Biochemist: How does a small helical protein grip a surface where oily rings, exposed backbone and charged groups lie side by side? That is the problem posed by a YqcC-like domain-containing protein from Gammaproteobacteria.

The target sequence is: MTSHEALMEALERLVATLRSVDMWRVEEPPAAAFDSQQPFCVDTMELPQWLRYVFVARLETLAETEAPLPATCSVAPAIDTWLKEASPSVRRVVTEAVAEVDRIVTEA

The starting minibinder is: NLLSKLTLYINEEMTFFMGDIIADMKEKGKDEITEEEKKKFAKEFEEEFAEKYGLDEDDEDYKEIKKEIYNYMKLHVEFAEELIKKLNQ

The two are predicted to dock like this:
């Protein structure tokens, strides 16, 4: 299995996880929101929007086109910290799904 | 033109690097990053970024890319510090 195939499978699991915790069905941000110069586009987006329309969307495109993957992917620790106020189960399952994606991209 | 494209990538790829900063802070039990640590993270990112895009110090755009990396690192460190401080509340 190629790294891009493994990445696509991990992204599918992340999407399923986000759906299961009601974090997937979110409105696409306006086009200008994607021009943010802030980490996670925090000035223009909510976390679920960033996960869907930046993180998953970019990595799905790279996986589908077999394009070069990012040199480093280490997003899960930030997600874990960001979700400290979420229920423990939501925090855990989302962080674990993102960590799987991180691992595949980093080891690719 | 290449410089413009690479500048756009710095913010996104540095966000993907953010977890390394957060994990280091949690491991050391700290909620602030020193200037020396910030420079270390910026240098670590710079080396990976330059390798990925085939840049070296002889490239005339390299100095501008280094400046942008440091500027974005300042913003990312500030965000990481905010997240960790909320965790410690």
């Amino acid at each position: 299995m190629t790294s891009h195939e493994a990445l696509m499978e991990a992204l599918e699991r992340l999407v399923a996880t986000l759906r299961s915790v009601d974090m997937w069905r979110v409105e696409e941000p306006p086009a200008a929101a994607f021009d943010s110069q802030q980490p996670f586009c925090v000035d223009t987006m909510e976390l679920p929007q960033w996960l869907r329309y930046v993180f998953v969307a970019r990595l799905e495109t790279l996986a589908e086109t077999e394009a070069p993957l990012p040199a480093t992917c280490s997003v899960a620790p930030a997600i874990d910290t960001w979700l400290k106020e979420a229920s423990p189960s939501v925090r855990r399952v989302v962080t674990e799904a993102v960590a799987e994606v991180d691992r595949i991209v980093t080891e690719a | 033109n290449l410089l413009s494209k690479l500048t756009l990538y710095i913010n996104e790829e540095m966000t993907f690097f953010m977890g390394d900063i957060i994990a280091d802070m949690k491991e050391k039990g700290k909620d602030e990053i020193t200037e020396e640590e910030k420079k270390k993270f910026a240098k670590e990112f710079e080396e990976e970024f330059a390798e990925k895009y085939g840049l070296d110090e002889d490239d005339e755009d390299y100095k501008e890319i280094k400046k942008e990396i440091y500027n974005y690192m300042k913003l990312h460190v500030e965000f990481a510090e905010e997240l960790i401080k909320k965790l410690n509340q």

Structural biologist: Every structure and binding verdict here is computed, and none has been tested by experiment. Each variant is compared with the baseline, the best design up to that point.

Biochemist: M18, in the binder's first helix, rests against target F40. If M18K were the only difference, would binding stay the same?

Structural biologist: No, it is predicted to decrease, so M18 stays. The variant has no reliable docked position. A charged amine is probably a poor replacement for an oily side chain beside that ring.

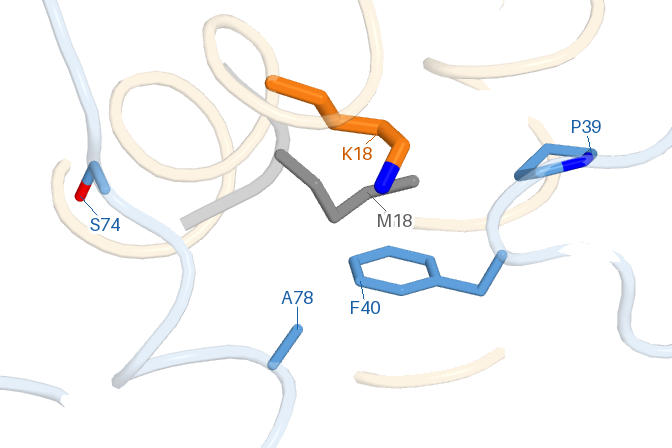
M18K near target P39, F40, S74 and A78, with the old side chain gray, the new one orange and target residues blue. Dashes in these pictures mark polar contacts in a single prediction; a bond that most other predictions lack is treated as absent in the text.

Biochemist: F79, in the binder's third helix, packs against target P39, F40, V42 and W82. Is F79M bad news?

Structural biologist: No, the prediction is neutral, and F79 stays. Methionine loses target F40 but reaches the others, suggesting that a flexible hydrophobic chain can stand in for the ring.

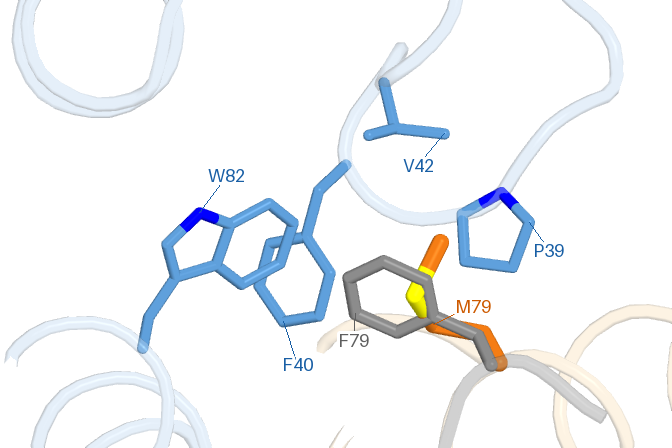
F79M with target P39, F40, V42 and W82.

Biochemist: Binder E12, in the first helix, lies against target R58 and forms a salt bridge with it. Which way would E12D move binding?

Structural biologist: Probably nowhere; the prediction is flat, and E12 remains. Aspartate keeps both the packing and the bridge, so the shorter acid apparently reaches far enough.

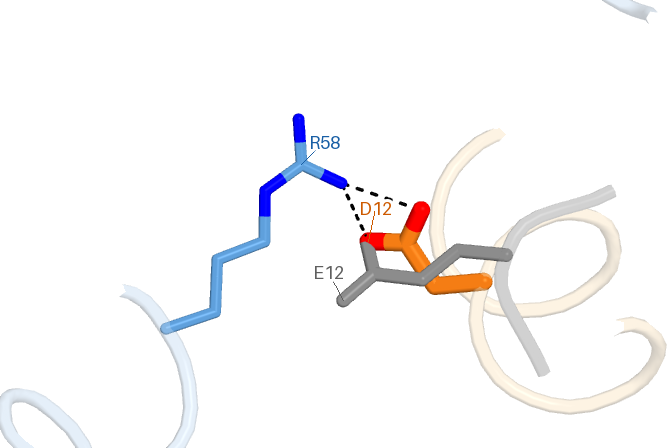
E12D beside target R58.

Biochemist: E48, in the binder's second helix, hydrogen-bonds to target T72. Is binding preserved, improved or reduced by E48M?

Structural biologist: Improved in the prediction, and M48 joins the baseline. Packing against target T72 replaces the hydrogen bond. Threonine has a methyl group as well as a hydroxyl, and covering it may pay better than holding a charge there.

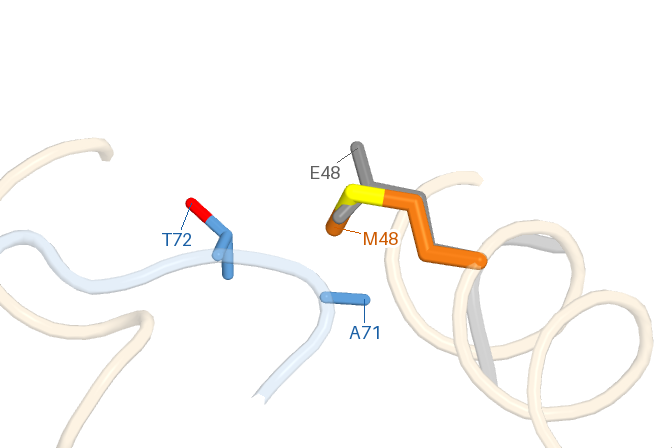
E48M with target A71 and T72.

Biochemist: Binder T15, in the first helix, touches target F40 and W50. Would T15N count as affinity maturation?

Structural biologist: Yes, predicted affinity rises, and we keep it. Asparagine retains those contacts and hydrogen-bonds to the backbone of target F40, which plausibly helps fix that loop against the helix. Binder L75 also gains target P39, while binder F16 loses target W50.

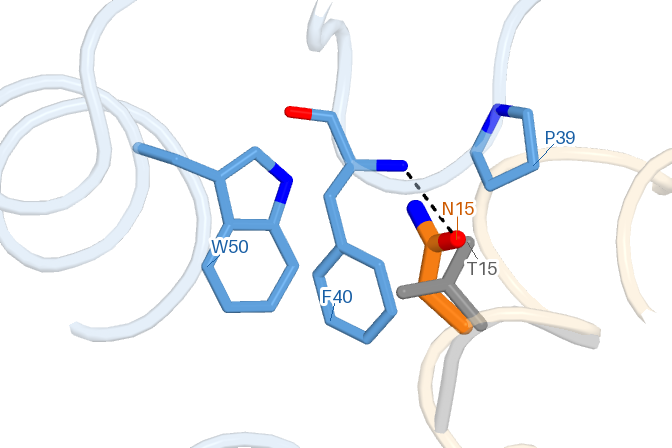
T15N with target P39, F40 and W50.

Biochemist: Next door, binder F16 packs against target F55, C73 and V75, and shares a backbone hydrogen bond with target S74. With F16Y alone, would binding be unchanged?

Structural biologist: No, it is expected to increase, and Y16 is carried forward. The backbone bond survives, the ring exchanges target V75 for P70, and binder M18 gains target A78. The ring may sit more favorably, though the hydroxyl shows no bonding partner in this model.

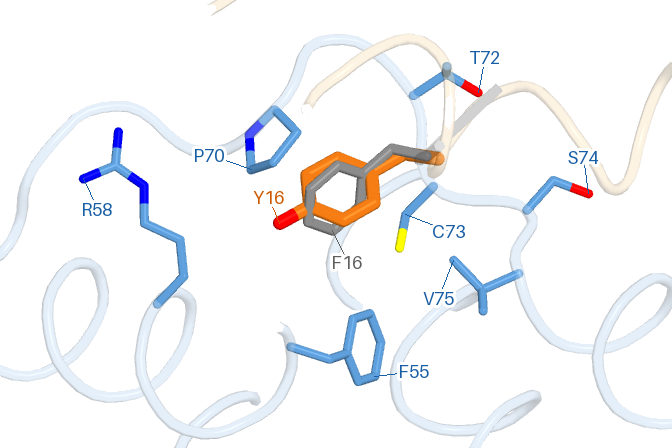
F16Y among target F55, R58, P70, C73, S74 and V75.

Biochemist: In the binder's first helix, N11 now only grazes the target loop from S36 to P39, and D20 hydrogen-bonds to target S74. In its third, K85 has no lasting contact. Are N11I, D20Y and K85R together bad news?

Structural biologist: No, good news: predicted binding rises, and all three enter the baseline. Binder Y20 hydrogen-bonds to target T72 and lies against it and S74, while binder E13 gains target P70. The new I11 still only grazes its loop, and R85 finds no steady partner. No single swap can take the credit.

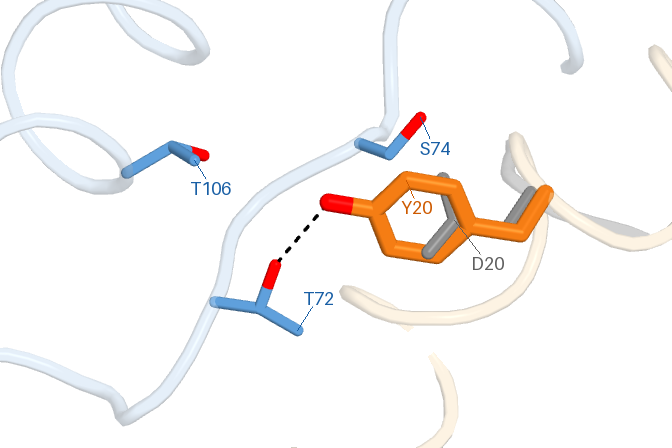
D20Y with target T72, S74 and T106.

Biochemist: L75, in the binder's third helix, leans on target P39. If the baseline acquired L75D, where would binding go?

Structural biologist: Sharply downward, by the prediction, so L75 stays. Aspartate makes no sustained contact, and binder Y20 loses its side-chain hold on target T72 and S74, bonding to S74 through its backbone instead. A short acid cannot replace leucine's greasy surface and may also unsettle the binder's own packing.

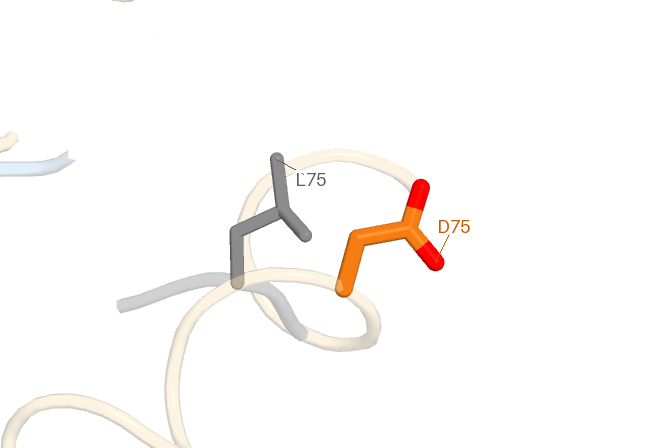
L75D, with the old binder laid onto the new pose and no target residue close enough to draw.

Biochemist: Binder K86, near the end of that helix, has no steady target contact at this stage. Does K86Y preserve, improve or reduce binding?

Structural biologist: It greatly reduces predicted binding, and K86 remains. No dependable arrangement of the complex emerges. The contacts do not explain why.

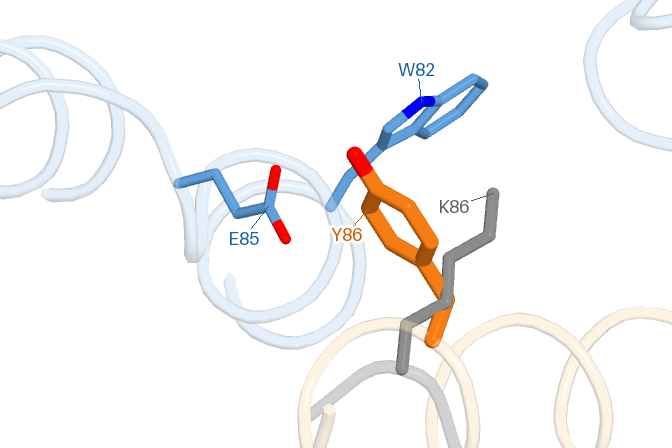
The K86Y variant laid onto the earlier design's pose, near target W82 and E85.

Biochemist: Binder Y20 still hydrogen-bonds to target T72 and covers it and S74. Would Y20N mature affinity?

Structural biologist: No, predicted affinity stays flat, and we keep Y20. Asparagine bonds to target S74 through its backbone; binder F17 gains target T72, and binder M48 loses target A71. The tyrosine seems dispensable, which cautions against crediting it for the triple swap's gain.

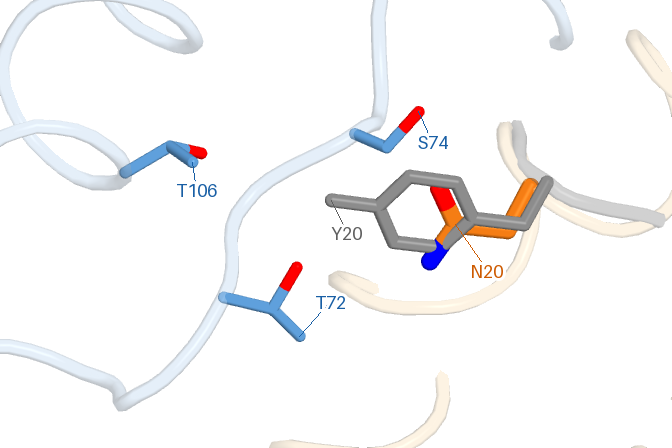
Y20N with target T72, S74 and T106.

Biochemist: L87, at the tip of the binder's third helix, touches target T81 and K84. If only L87A changed, would binding stay the same?

Structural biologist: No, it is computed to increase, and A87 is adopted. Alanine gives up target T81 but still touches K84 and hydrogen-bonds to it through the backbone. Less bulk may let the helix end settle better.

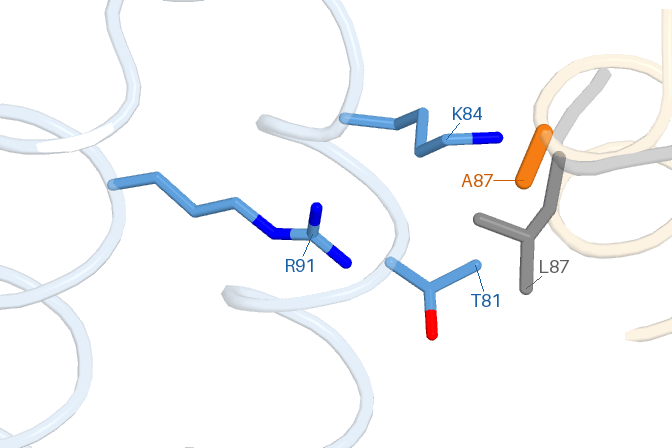
L87A with target T81, K84 and R91.

Biochemist: Binder K26, in the first helix, forms a salt bridge with target D80, and both touches and hydrogen-bonds to target T81. Does K26H spell trouble?

Structural biologist: No, the predicted effect is neutral, and K26 stays. Histidine keeps only the hydrogen bond. The salt bridge apparently adds little, perhaps because water competes for those charges.

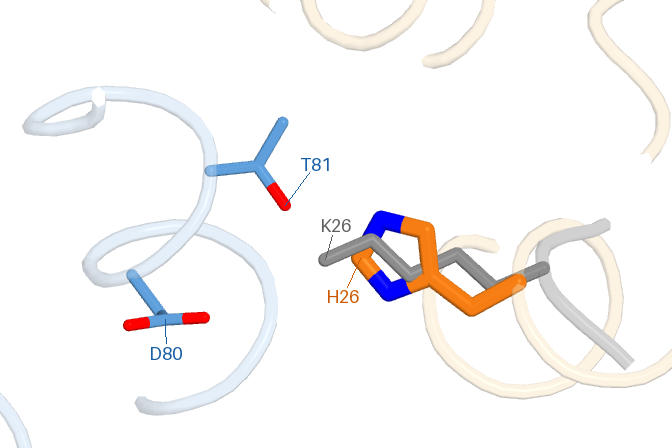
K26H with target D80 and T81.

Biochemist: K52, in the binder's second helix, hydrogen-bonds to the backbone of target L69 and touches target A71. Suppose the baseline takes K52H: which way does binding move?

Structural biologist: Upward in the prediction, so H52 joins the baseline. Histidine keeps both interactions and adds target P70, whose ring may suit a compact, flat neighbor. Farther away, binder L8 meets target D35, and binder Y9 packs and hydrogen-bonds with target R58. Binder K26 loses its salt bridge and its packing on target T81. The benefit may therefore be spread across the interface.

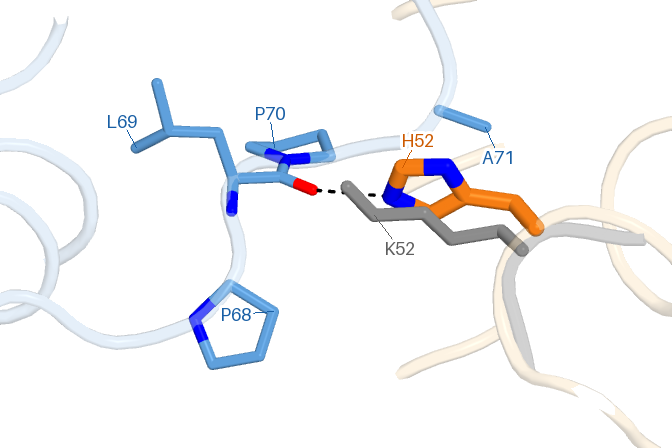
K52H beside target P68, L69, P70 and A71.

Biochemist: Binder F79 still covers target P39, F40, V42 and W82. Is binding preserved, improved or reduced after F79G?

Structural biologist: Greatly reduced, the model says, and F79 stays. Glycine merely brushes target P39, binder L75 loses that proline, and binder M18 and L83 shift their contacts. Since methionine is tolerated, the likely requirement is hydrophobic bulk. Glycine may also weaken the helix.

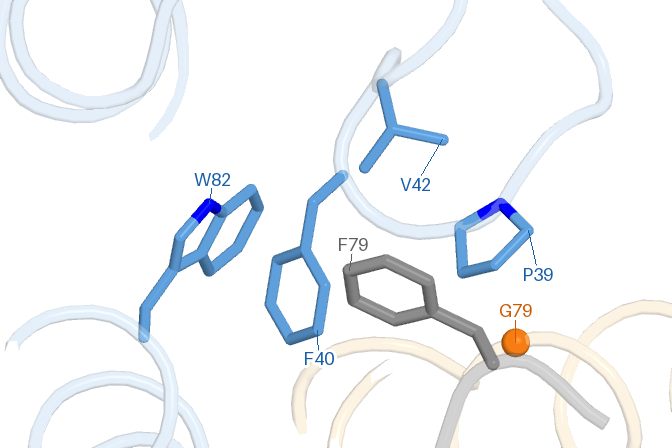
F79G with target P39, F40, V42 and W82.

Biochemist: Binder L75 rests on target P39 in the baseline. Is L75I an affinity-maturing swap?

Structural biologist: No, computed affinity holds level, and L75 remains. Isoleucine keeps the proline contact, binder N15 also reaches it, and binder E13 bonds to the backbone of target A71. Set beside aspartate, this suggests that oily character matters more than branching.

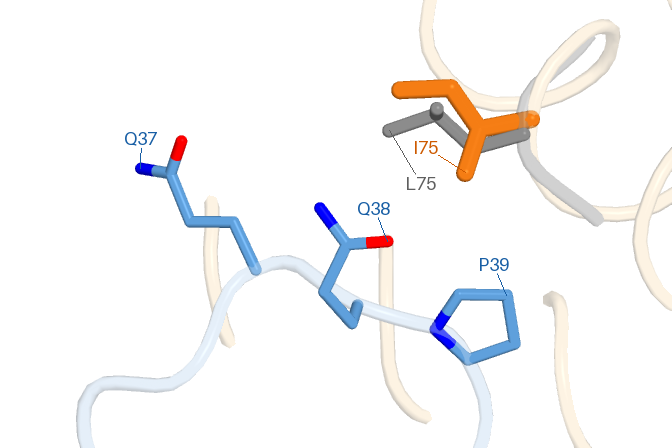
L75I with target Q37, Q38 and P39.

Biochemist: G19, in the binder's first helix, makes a backbone-to-backbone hydrogen bond with target S74. With G19Y as the only difference, would binding hold?

Structural biologist: No, it is predicted to fall steeply, so G19 stays. Tyrosine touches target S74, but the backbone bond disappears. Binder Y16 also loses the packing and hydrogen bond it has by now formed with target R58, although binder E12 gains a salt bridge there. Glycine probably permits a close approach that a large ring obstructs.

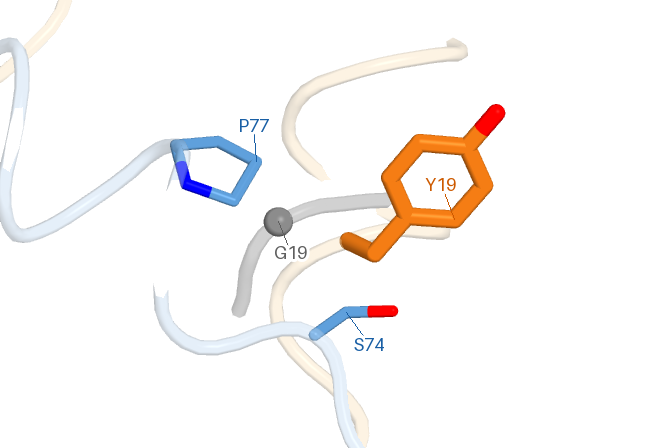
G19Y with target S74 and P77.

Biochemist: Which design comes out best overall?

Structural biologist: The one combining N11I, T15N, F16Y, D20Y, E48M, K52H, K85R and L87A. It is predicted to bind far better than the starting design, with a confidently modelled interface.

Its sequence is: NLLSKLTLYIIEEMNYFMGYIIADMKEKGKDEITEEEKKKFAKEFEEMFAEHYGLDEDDEDYKEIKKEIYNYMKLHVEFAEELIRKANQ

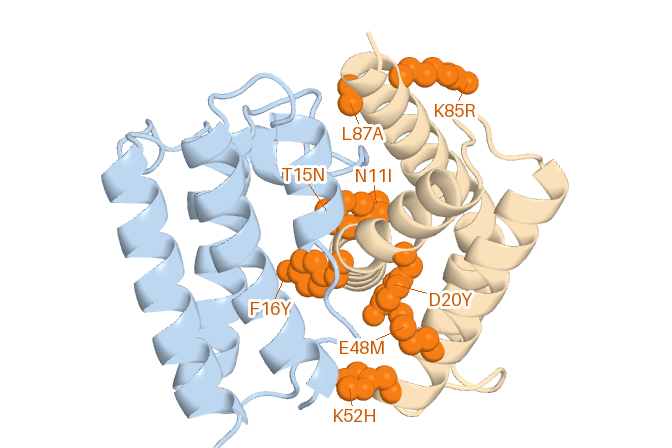
The final complex, with the target pale blue, the binder pale orange and side chains that differ from the start as orange spheres.

Biochemist: So what does this target want from a binder?

Structural biologist: The predictions favor hydrophobic cover for the target's patch around P39, F40, V42 and W82. On the binder, that means methionine at 18, leucine or isoleucine at 75, and phenylalanine or methionine at 79.

They also favor a close fit to the target's loops. Binder N15 bonds to the backbone of target F40, while binder Y16 and G19 meet the backbone of target S74, with the tyrosine ring against target F55 and P70. Along the target's stretch from L69 to T72, methionine at binder position 48 and histidine at 52 are preferred. At binder position 87, small alanine does better than leucine.

The models leave latitude at binder positions 12, 20 and 26, where a shorter acid, asparagine and histidine respectively are tolerated. They argue against lysine at 18, aspartate at 75, stripping the side chain from 79, crowding 19 with a large ring and, for reasons that remain unclear, tyrosine at 86.